Biochemist: An arginine stands out on one strand of our target, a pterin-binding domain-containing protein from Aquificaceae. The starting antibody Fv meets both its side chain and its backbone.

The target sequence: MIEEKDLKEGKEFLILGYESENNPVVQKLKSMGLKEGKRVRILMKNGRVYLLKVDNTRIVIDKNLFQLLKKEVH

The starting design: VH: EVKLVESGGGLVQPGGSRKLSCAASGFTFSDYDMAWVRQAPGKGPEWVAFIFRNGAFTYYADTVTGRFTISRENAKNTLYLEMSSLRSEDTAMYYCARILFPGGEDSGLGYWGQGTSVTVSS VL: DVVMTQTPLSLPVSLGDQASISCRSSQSLLDSNGNNDLHWYLQKPGQSPKLLIYKASNRASGVPDRFSGSGSGTDFTLKISRVEAEDLGVYFCSQSFTGNITFGGGTKLEIK

This is the structural model for those sequences.
């Protein structure tokens, strides 16, 4: 289980999938490059949004969307 | 030709306020993340603030958090920096900067304006 | 914050010399995709900085091929094969590995 402290600025995680594949928002997130098997770095966060880097591209998503990602941190 | 022109600098007393503007031309402004970077005399650059291309996300250096606000008006091709509670340590040349590539591509700050000078002195 | 340390602080050269400038970061800038988030800038006297090299080794548009960048992880080098008068100024390295972008203190390339 991944705790909030393990997802701080500077950390990387592997996308394992999504909580729900039927949600149209999930398909949008995948189209932005947030696909299973991608490694993502958390560049910045505040209480509402996350600035992420995937495939050398910066992406902003809100906290609720971020929590839809199933993640693995090592 | 990419062009970034800063304005609004000048002399200000400690505790004062100032709003900087950056007029952008020669590119589709709304496609690029933007930053403010400052440089004190004789020093290296110091990143100050970042704003996402649609304006939805902003982030600040610890040295200015709570005192400075970055914003943009994409319809006017203009980037802003509102500064308050100014200190002598904020004395610097302030540059408007654009990322190198569109769409959030992270490859450094590709274009810098000429800068506008802010001097905080009693 | 990621501390960027440049050496030397001043590099006197004769025109036509090869020059080499070092940048060391306080943590690795190598991402999991093999990219180094390290960039080089030149600030000529009286001018704003201009991007020379991005992602450690890629020349920005219009930058002469006498400039080359190399290195990975924590150790990076900018080389100028034959220094010309327009190359004089202060060189800065910078990292974008973290959201809090940081710069080196600079290396002044100047005539002996």
């Amino acid at each position: 289980m991944i705790e909030e402290k393990d997802l701080k600025e500077g950390k990387e995680f592997l996308i394992l999938g999504y909580e729900s594949e039927n949600n149209p928002v999930v398909q949008k997130l995948k189209s932005m490059g947030l696909k299973e098997g991608k490694r993502v770095r958390i560049l910045m966060k505040n209480g509402r949004v996350y600035l992420l880097k995937v495939d050398n591209t910066r992406i902003v998503i809100d906290k609720n969307l971020f929590q839809l990602l199933k993640k693995e941190v090592h | 030709e990419v062009k970034l022109v800063e304005s609004g600098g000048g002399l200000v007393q400690p505790g004062g306020s100032r709003k900087l503007s950056c007029a952008a031309s020669g590119f589709t402004f709304s496609d690029y993340d933007m930053a403010w970077v400052r440089q004190a005399p004789g020093k290296g650059p110091e990143w100050v603030a970042f704003i996402f291309r649609n304006g939805a996300f902003t982030y600040y250096a610890d040295t200015v958090t709570g005192r400075f606000t970055i914003s943009r008006e994409n319809a006017k091709n203009t980037l802003y920096l509102e500064m308050s509670s100014l200190r002598s340590e904020d004395t610097a040349m302030y540059y408007c900067a654009r990322i190198l590539f569109p769409g959030g591509e992270d490859s450094g700050l590709g274009y810098w304006g000429q800068g506008t000078s802010v001097t905080v002195s009693s | 914050d990621v501390v960027m340390t440049q050496t030397p602080l001043s590099l006197p050269v004769s025109l036509g010399d090869q020059a080499s400038i070092s940048c060391r970061s306080s943590q690795s800038l190598l991402d999991s995709n093999g990219n180094n988030d390290l960039h080089w800038y030149l600030q000529k006297p009286g001018q704003s900085p201009k991007l020379l090299i991005y992602k450690a080794s890629n020349r920005a548009s219009g930058v002469p091929d006498r400039f080359s960048g190399s290195g990975s992880g924590t150790d990076f080098t900018l080389k100028i094969s034959r220094v010309e008068a327009e190359d004089l100024g202060v060189y800065f390295c910078s990292q974008s590995f973290t959201g809090n972008i940081t710069f080196g203190g600079g290396t002044k390339l100047e005539i002996k």

Structural biologist: That is target Arg58, numbering sequentially along each chain. Residues marked VH or VL are the antibody's, and all others are the target's. Every structure and binding verdict here comes from computation, not experiment.

Biochemist: The first round is VH p.Gly104Asp, in CDR-H3, where the glycine forms a backbone hydrogen bond with Arg58. What does it do to predicted affinity?

Structural biologist: Lowers it, and no reliable pose emerges. An acid near arginine sounds attractive, but such close backbone pairing may leave little room for a side chain.

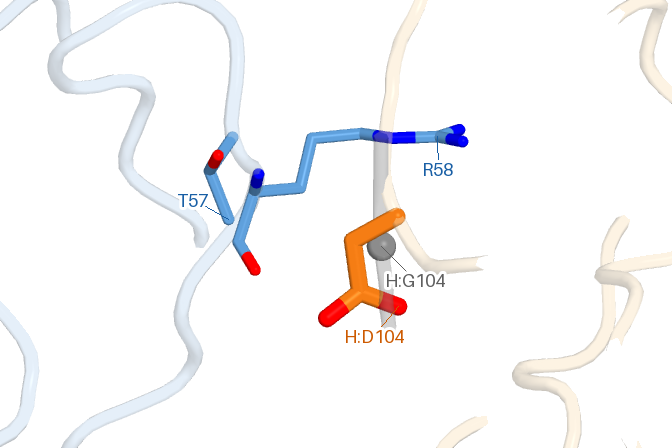
VH p.Gly104Asp beside target Thr57 and Arg58, with the old side chain gray, the new one orange and target residues blue. Only one of the repeated predictions is pictured each time, with dashes for its possible hydrogen bonds; only those that persist from model to model count as bonds in the text.

Biochemist: In CDR-L1, VL Asn33 grazes Asp55. Does VL p.Asn33Val leave predicted binding intact?

Structural biologist: Yes, essentially untouched. Valine makes no lasting contact, suggesting that the asparagine contributes little. We keep the starting design.

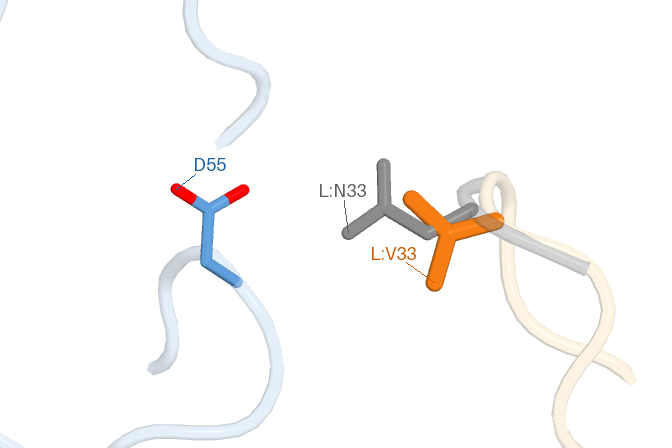
VL p.Asn33Val near target Asp55.

Biochemist: VH Ala56, in CDR-H2, has no consistent target contact. Is the VH p.Ala56Gly variant predicted to bind less well than the running best?

Structural biologist: No, comparable binding is predicted. Glycine also stays clear of the target, so the methyl group seems dispensable. The mutation is not carried forward.

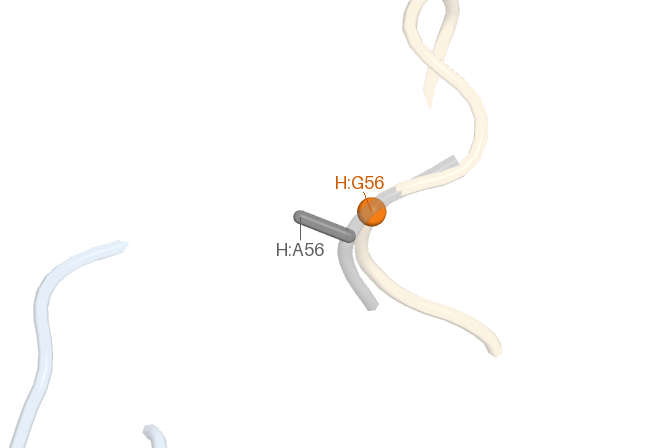
VH p.Ala56Gly, with no target residue near enough to draw.

Biochemist: VL Asp31, in CDR-L1, forms a salt bridge with Arg41. Describe the predicted binding consequence of VL p.Asp31Lys.

Structural biologist: Decline. The variant cannot be placed with confidence. Reversing the charge probably turns attraction into repulsion near Arg41 and Lys53.

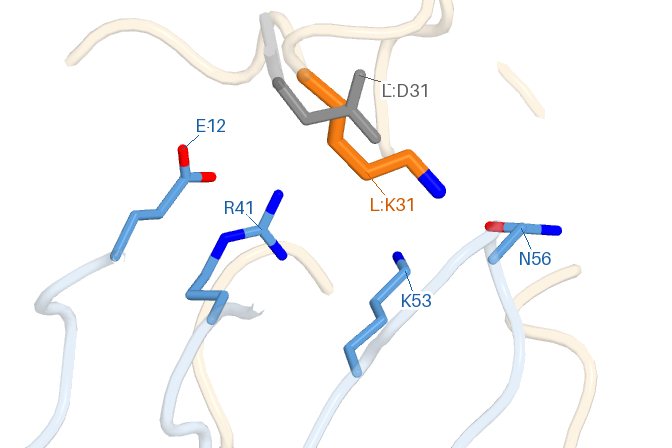
VL p.Asp31Lys laid onto the earlier design's pose, with target Glu12, Arg41, Lys53 and Asn56.

Biochemist: Back to VH Gly104 and its backbone bond to Arg58. Is VH p.Gly104Asn predicted to improve binding?

Structural biologist: No, it makes predicted binding worse, again without a trustworthy pose. Asparagine is neutral, so charge alone is unlikely to explain the aspartate result. The loop may need glycine's small size or its backbone freedom.

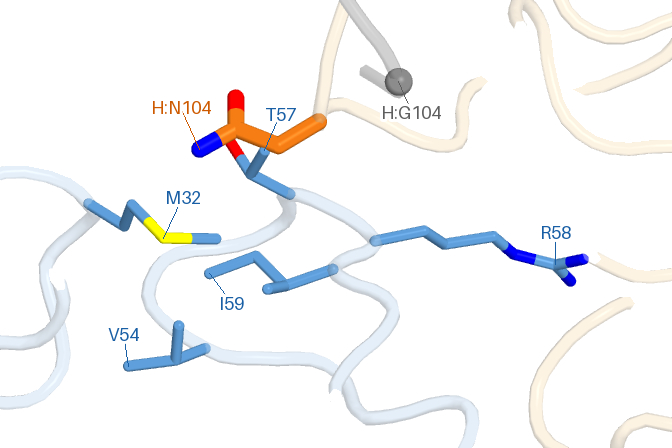
VH p.Gly104Asn laid onto the earlier design's pose, with target Met32, Val54, Thr57, Arg58 and Ile59.

Biochemist: VL Asn100, in CDR-L3, brushes Met44. Does VL p.Asn100Met retain, exceed or fall short of the running best's predicted binding?

Structural biologist: Retains it. Methionine likewise only skims Met44, so added hydrophobicity apparently buys no useful packing. The running best stays.

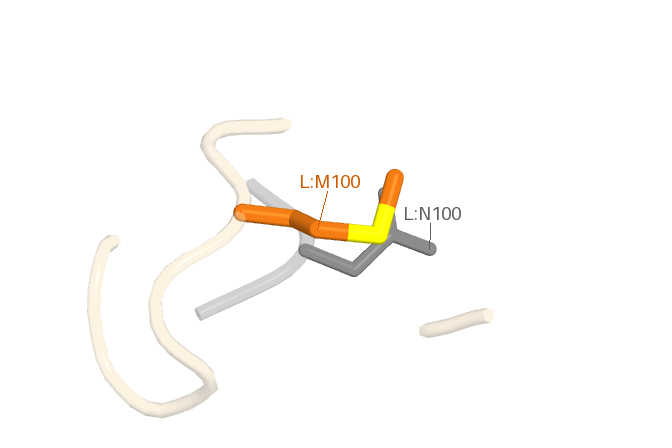
VL p.Asn100Met, with no target residue within drawing range.

Biochemist: This round pairs VH p.Arg53His, in CDR-H2, with VL p.Asn100Leu. The old residues lightly touch Arg58 and Met44, respectively. What happens to predicted affinity?

Structural biologist: Nothing meaningful; it holds steady. The histidine loses touch with the target, and the leucine merely grazes Met44. Salt bridges appear from VH Asp33 to Arg58 and from VL Asp31 to Lys53, but VL Lys55 also comes near the like-charged Lys53. These shifts may cancel. Neither mutation is kept.

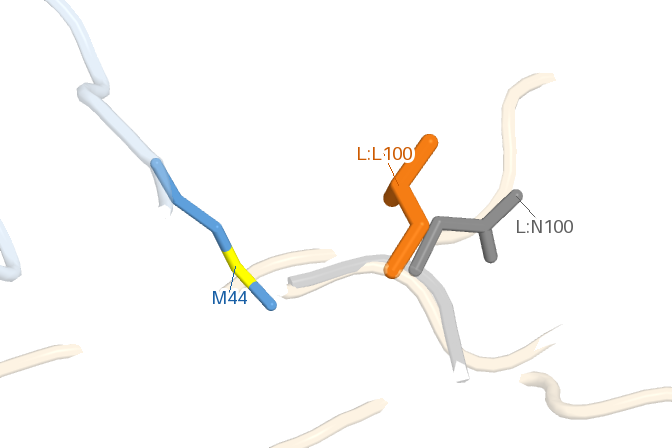
VL p.Asn100Leu beside target Met44.

Biochemist: Now VH p.Phe57Leu with VH p.Ser107Lys. The CDR-H2 phenylalanine rests on Met44, Val49, Leu51 and Val60, while the CDR-H3 serine brushes Asn56. Does the pair leave predicted binding intact?

Structural biologist: No, it impairs it, leaving no dependable pose. Leucine may cover that hydrophobic patch less fully, or lysine may suit the positively charged surroundings poorly. With both changed together, we cannot assign the blame.

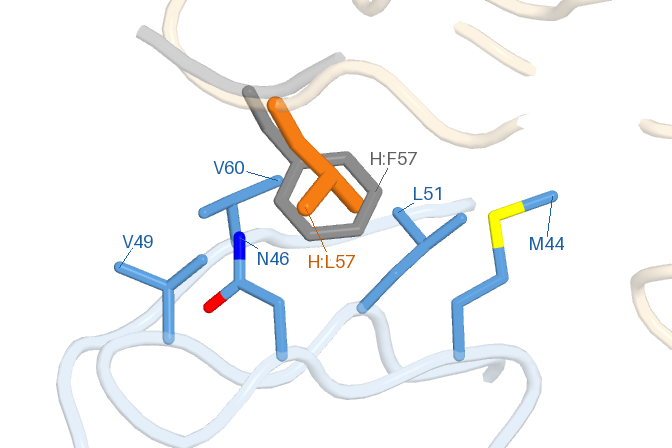
VH p.Phe57Leu with target Met44, Asn46, Val49, Leu51 and Val60.

Biochemist: VH Ile99, in CDR-H3, makes no steady contact with the target. Is the VH p.Ile99Asp variant expected to bind less well than the running best?

Structural biologist: No, far better binding is expected, and it becomes the running best. The aspartate forms a salt bridge with Arg58, as does VH Asp33, which also packs against it. VH Tyr59 gains packing on Leu51, while VH Trp47 loses its packing on Met44 and VH Asp106 its packing on Arg58. The likely gain comes from surrounding the arginine's positive charge with carboxylates, using a previously idle position.

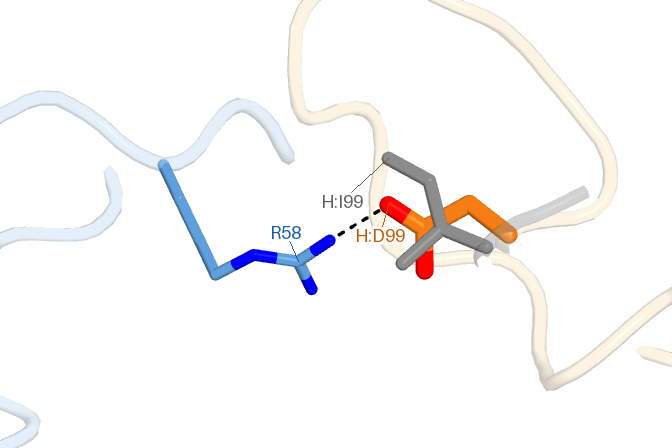
VH p.Ile99Asp with target Arg58.

Biochemist: On that background comes VH p.Gly104Ser, where glycine still pairs with the Arg58 backbone. A verdict on the predicted consequence?

Structural biologist: Decline. Serine keeps the backbone bond, but its neighbours shift. VH Asp33 stops packing on Arg58, VH Phe50 leaves Leu51, and VH Arg53 loses a hydrogen bond to the Arg58 backbone. New contacts, from VH Phe52 to Arg58, VL Asp31 to Arg41 and VL Gly99 to Leu43, apparently do not compensate. Even a small side chain seems to disturb the fit.

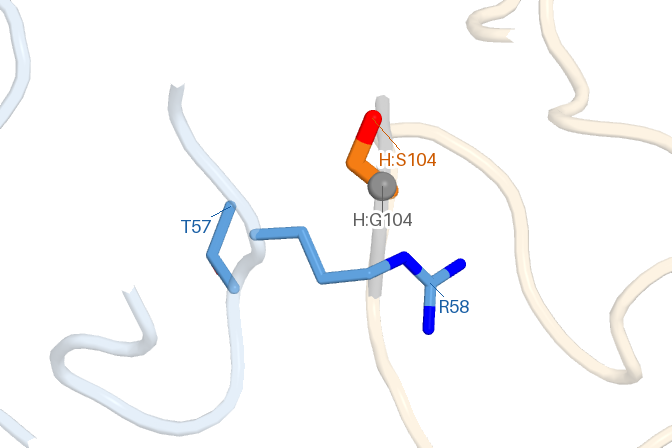
VH p.Gly104Ser beside target Thr57 and Arg58.

Biochemist: Next are VH p.Tyr59Glu and VL p.Phe97Tyr. The CDR-H2 tyrosine packs on Met44 and Leu51. The CDR-L3 phenylalanine lies against Arg41 and hydrogen-bonds to it through the backbone. Do they improve predicted binding?

Structural biologist: Yes, and both enter the running best. VL Tyr97 preserves the Arg41 contacts. VH Glu59 keeps Met44, gives up Leu51 and sits near the like-charged Glu9. VH Trp47 returns to Met44, while VH Asp33 loses its packing on Arg58. These contacts do not readily explain the gain, and neither mutation can be credited alone.

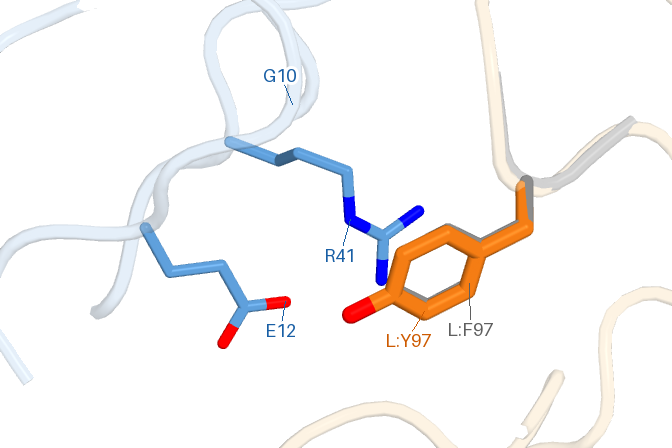
VL p.Phe97Tyr with target Gly10, Glu12 and Arg41.

Biochemist: VH Phe57 now touches Met44, Lys45, Asn46, Val49, Leu51 and Val60. Does VH p.Phe57Asn retain, exceed or fall short of the running best's predicted binding?

Structural biologist: Falls far short. Asparagine reaches only Val60. VH Phe50 also loses Leu51 and VH Arg53 its bond to Arg58, although the VL Ser96 backbone gains a hydrogen bond to Lys53. A small polar group presumably cannot replace a broad ring on this largely hydrophobic surface, which also fits the earlier round with leucine.

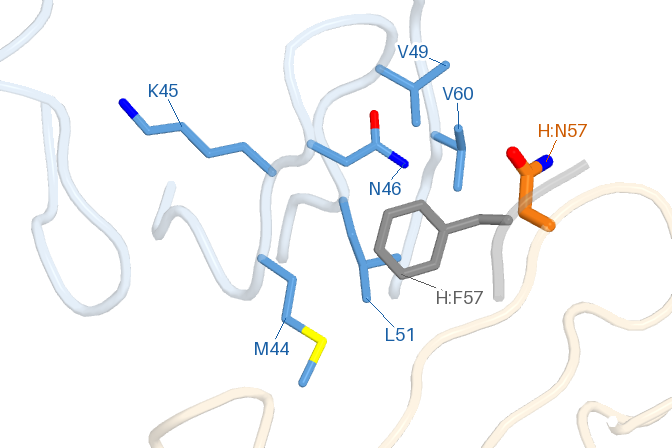
VH p.Phe57Asn with target Met44, Lys45, Asn46, Val49, Leu51 and Val60.

Biochemist: VL Gly99, in CDR-L3, makes glancing contact with Leu43 and Met44. What does VL p.Gly99Pro do to predicted affinity?

Structural biologist: Lowers it sharply. The antibody adopts a different pose, with proline against Val49 and Asp62. Proline restricts the backbone and lacks an amide hydrogen, so the loop probably cannot hold its former shape. A lightly touching residue can still matter.

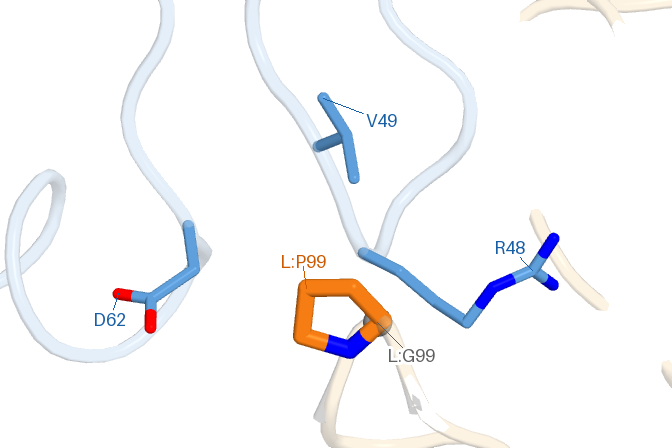
VL p.Gly99Pro with target Arg48, Val49 and Asp62, the old binder laid onto the new pose.

Biochemist: VH Ser107 just reaches Asn56. Does VH p.Ser107Thr leave predicted binding intact?

Structural biologist: Yes, virtually unchanged. Threonine makes the same faint contact, and its extra methyl seems neither useful nor obstructive. Serine stays.

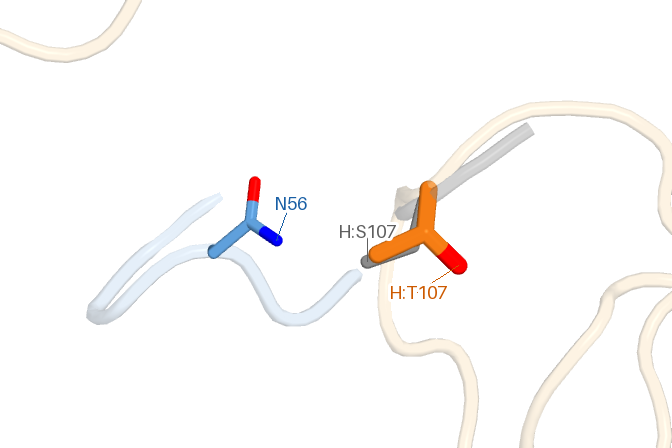
VH p.Ser107Thr near target Asn56.

Biochemist: VL Asn100 still only brushes Met44. Is the VL p.Asn100Arg variant predicted to bind less well than the running best?

Structural biologist: No, better binding is predicted, so we keep it. Arginine packs on Met44 and forms a salt bridge with Glu9. VH Phe50 also gains Met44, and VH Phe57 gains Tyr50. Length combined with positive charge probably supplies what methionine and leucine could not, though those appeared on an earlier background. It may also ease the repulsion between VH Glu59 and Glu9.

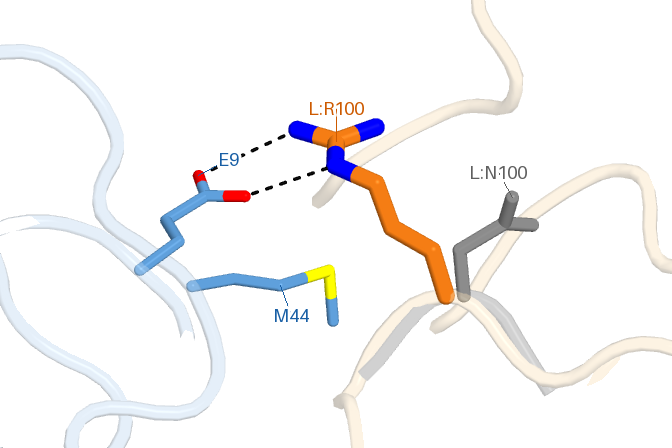
VL p.Asn100Arg with target Glu9 and Met44.

Biochemist: VH Phe52, in CDR-H2, lies on Leu51, Ile59 and Val60. What is the predicted consequence of VH p.Phe52Gly?

Structural biologist: Decline. Glycine has no stable contact with the target, and removing the ring probably leaves those hydrophobic side chains less well covered.

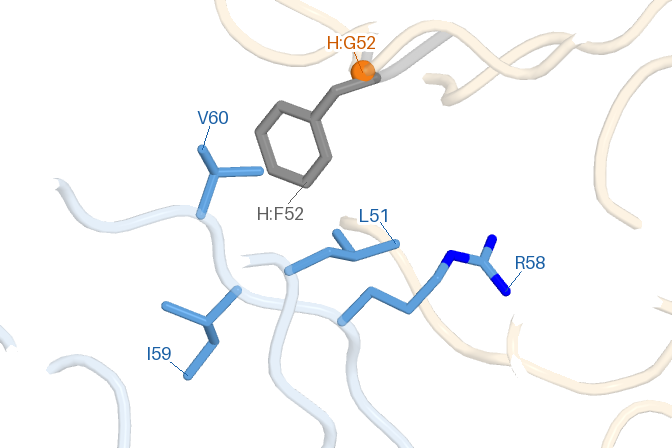
VH p.Phe52Gly with target Leu51, Arg58, Ile59 and Val60.

Biochemist: Which design comes out best overall?

Structural biologist: The one carrying VH p.Ile99Asp, VH p.Tyr59Glu, VL p.Phe97Tyr and VL p.Asn100Arg. It is predicted to bind far better than the start, with a confidently modelled interface.

The final design: VH: EVKLVESGGGLVQPGGSRKLSCAASGFTFSDYDMAWVRQAPGKGPEWVAFIFRNGAFTEYADTVTGRFTISRENAKNTLYLEMSSLRSEDTAMYYCARDLFPGGEDSGLGYWGQGTSVTVSS VL: DVVMTQTPLSLPVSLGDQASISCRSSQSLLDSNGNNDLHWYLQKPGQSPKLLIYKASNRASGVPDRFSGSGSGTDFTLKISRVEAEDLGVYFCSQSYTGRITFGGGTKLEIK

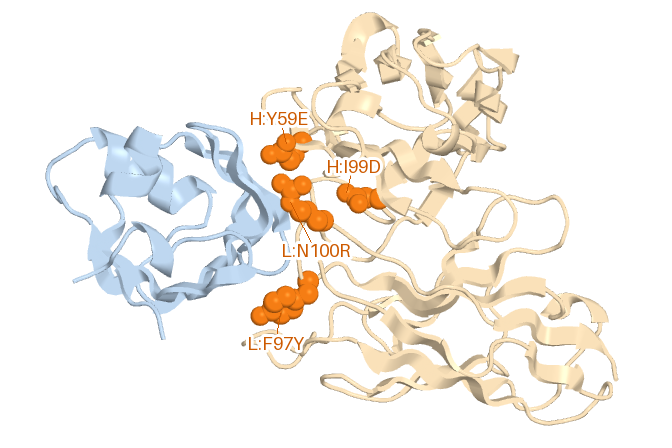
The whole final complex, with the target pale blue, the binder pale orange and side chains that differ from the start as orange spheres.

Biochemist: So what does this target want from a binder?

Structural biologist: The predictions favor acids facing its basic residues. VH Asp33, Asp99 and Asp106 surround Arg58, while VL Asp37 bridges Arg41 and Lys53. Glu9 calls for the opposite charge, supplied by the long side chain of VL Arg100.

They also favor aromatic rings over the hydrophobic patch of Met44, Val49, Leu51, Ile59 and Val60, above all VH Phe57 and Phe52, supported by VH Phe50 and Trp47. Another ring, VL Tyr97, lies against Arg41.

Glycine is favored at VH position 104, where the loop pairs with the target's backbone. Conservative or hydrophobic swaps at the rim offer little predicted gain. The changes to avoid are adding a side chain at VH Gly104, putting proline at VL Gly99, placing lysine at VL Asp31 near Arg41, and stripping the rings from VH Phe52 or Phe57.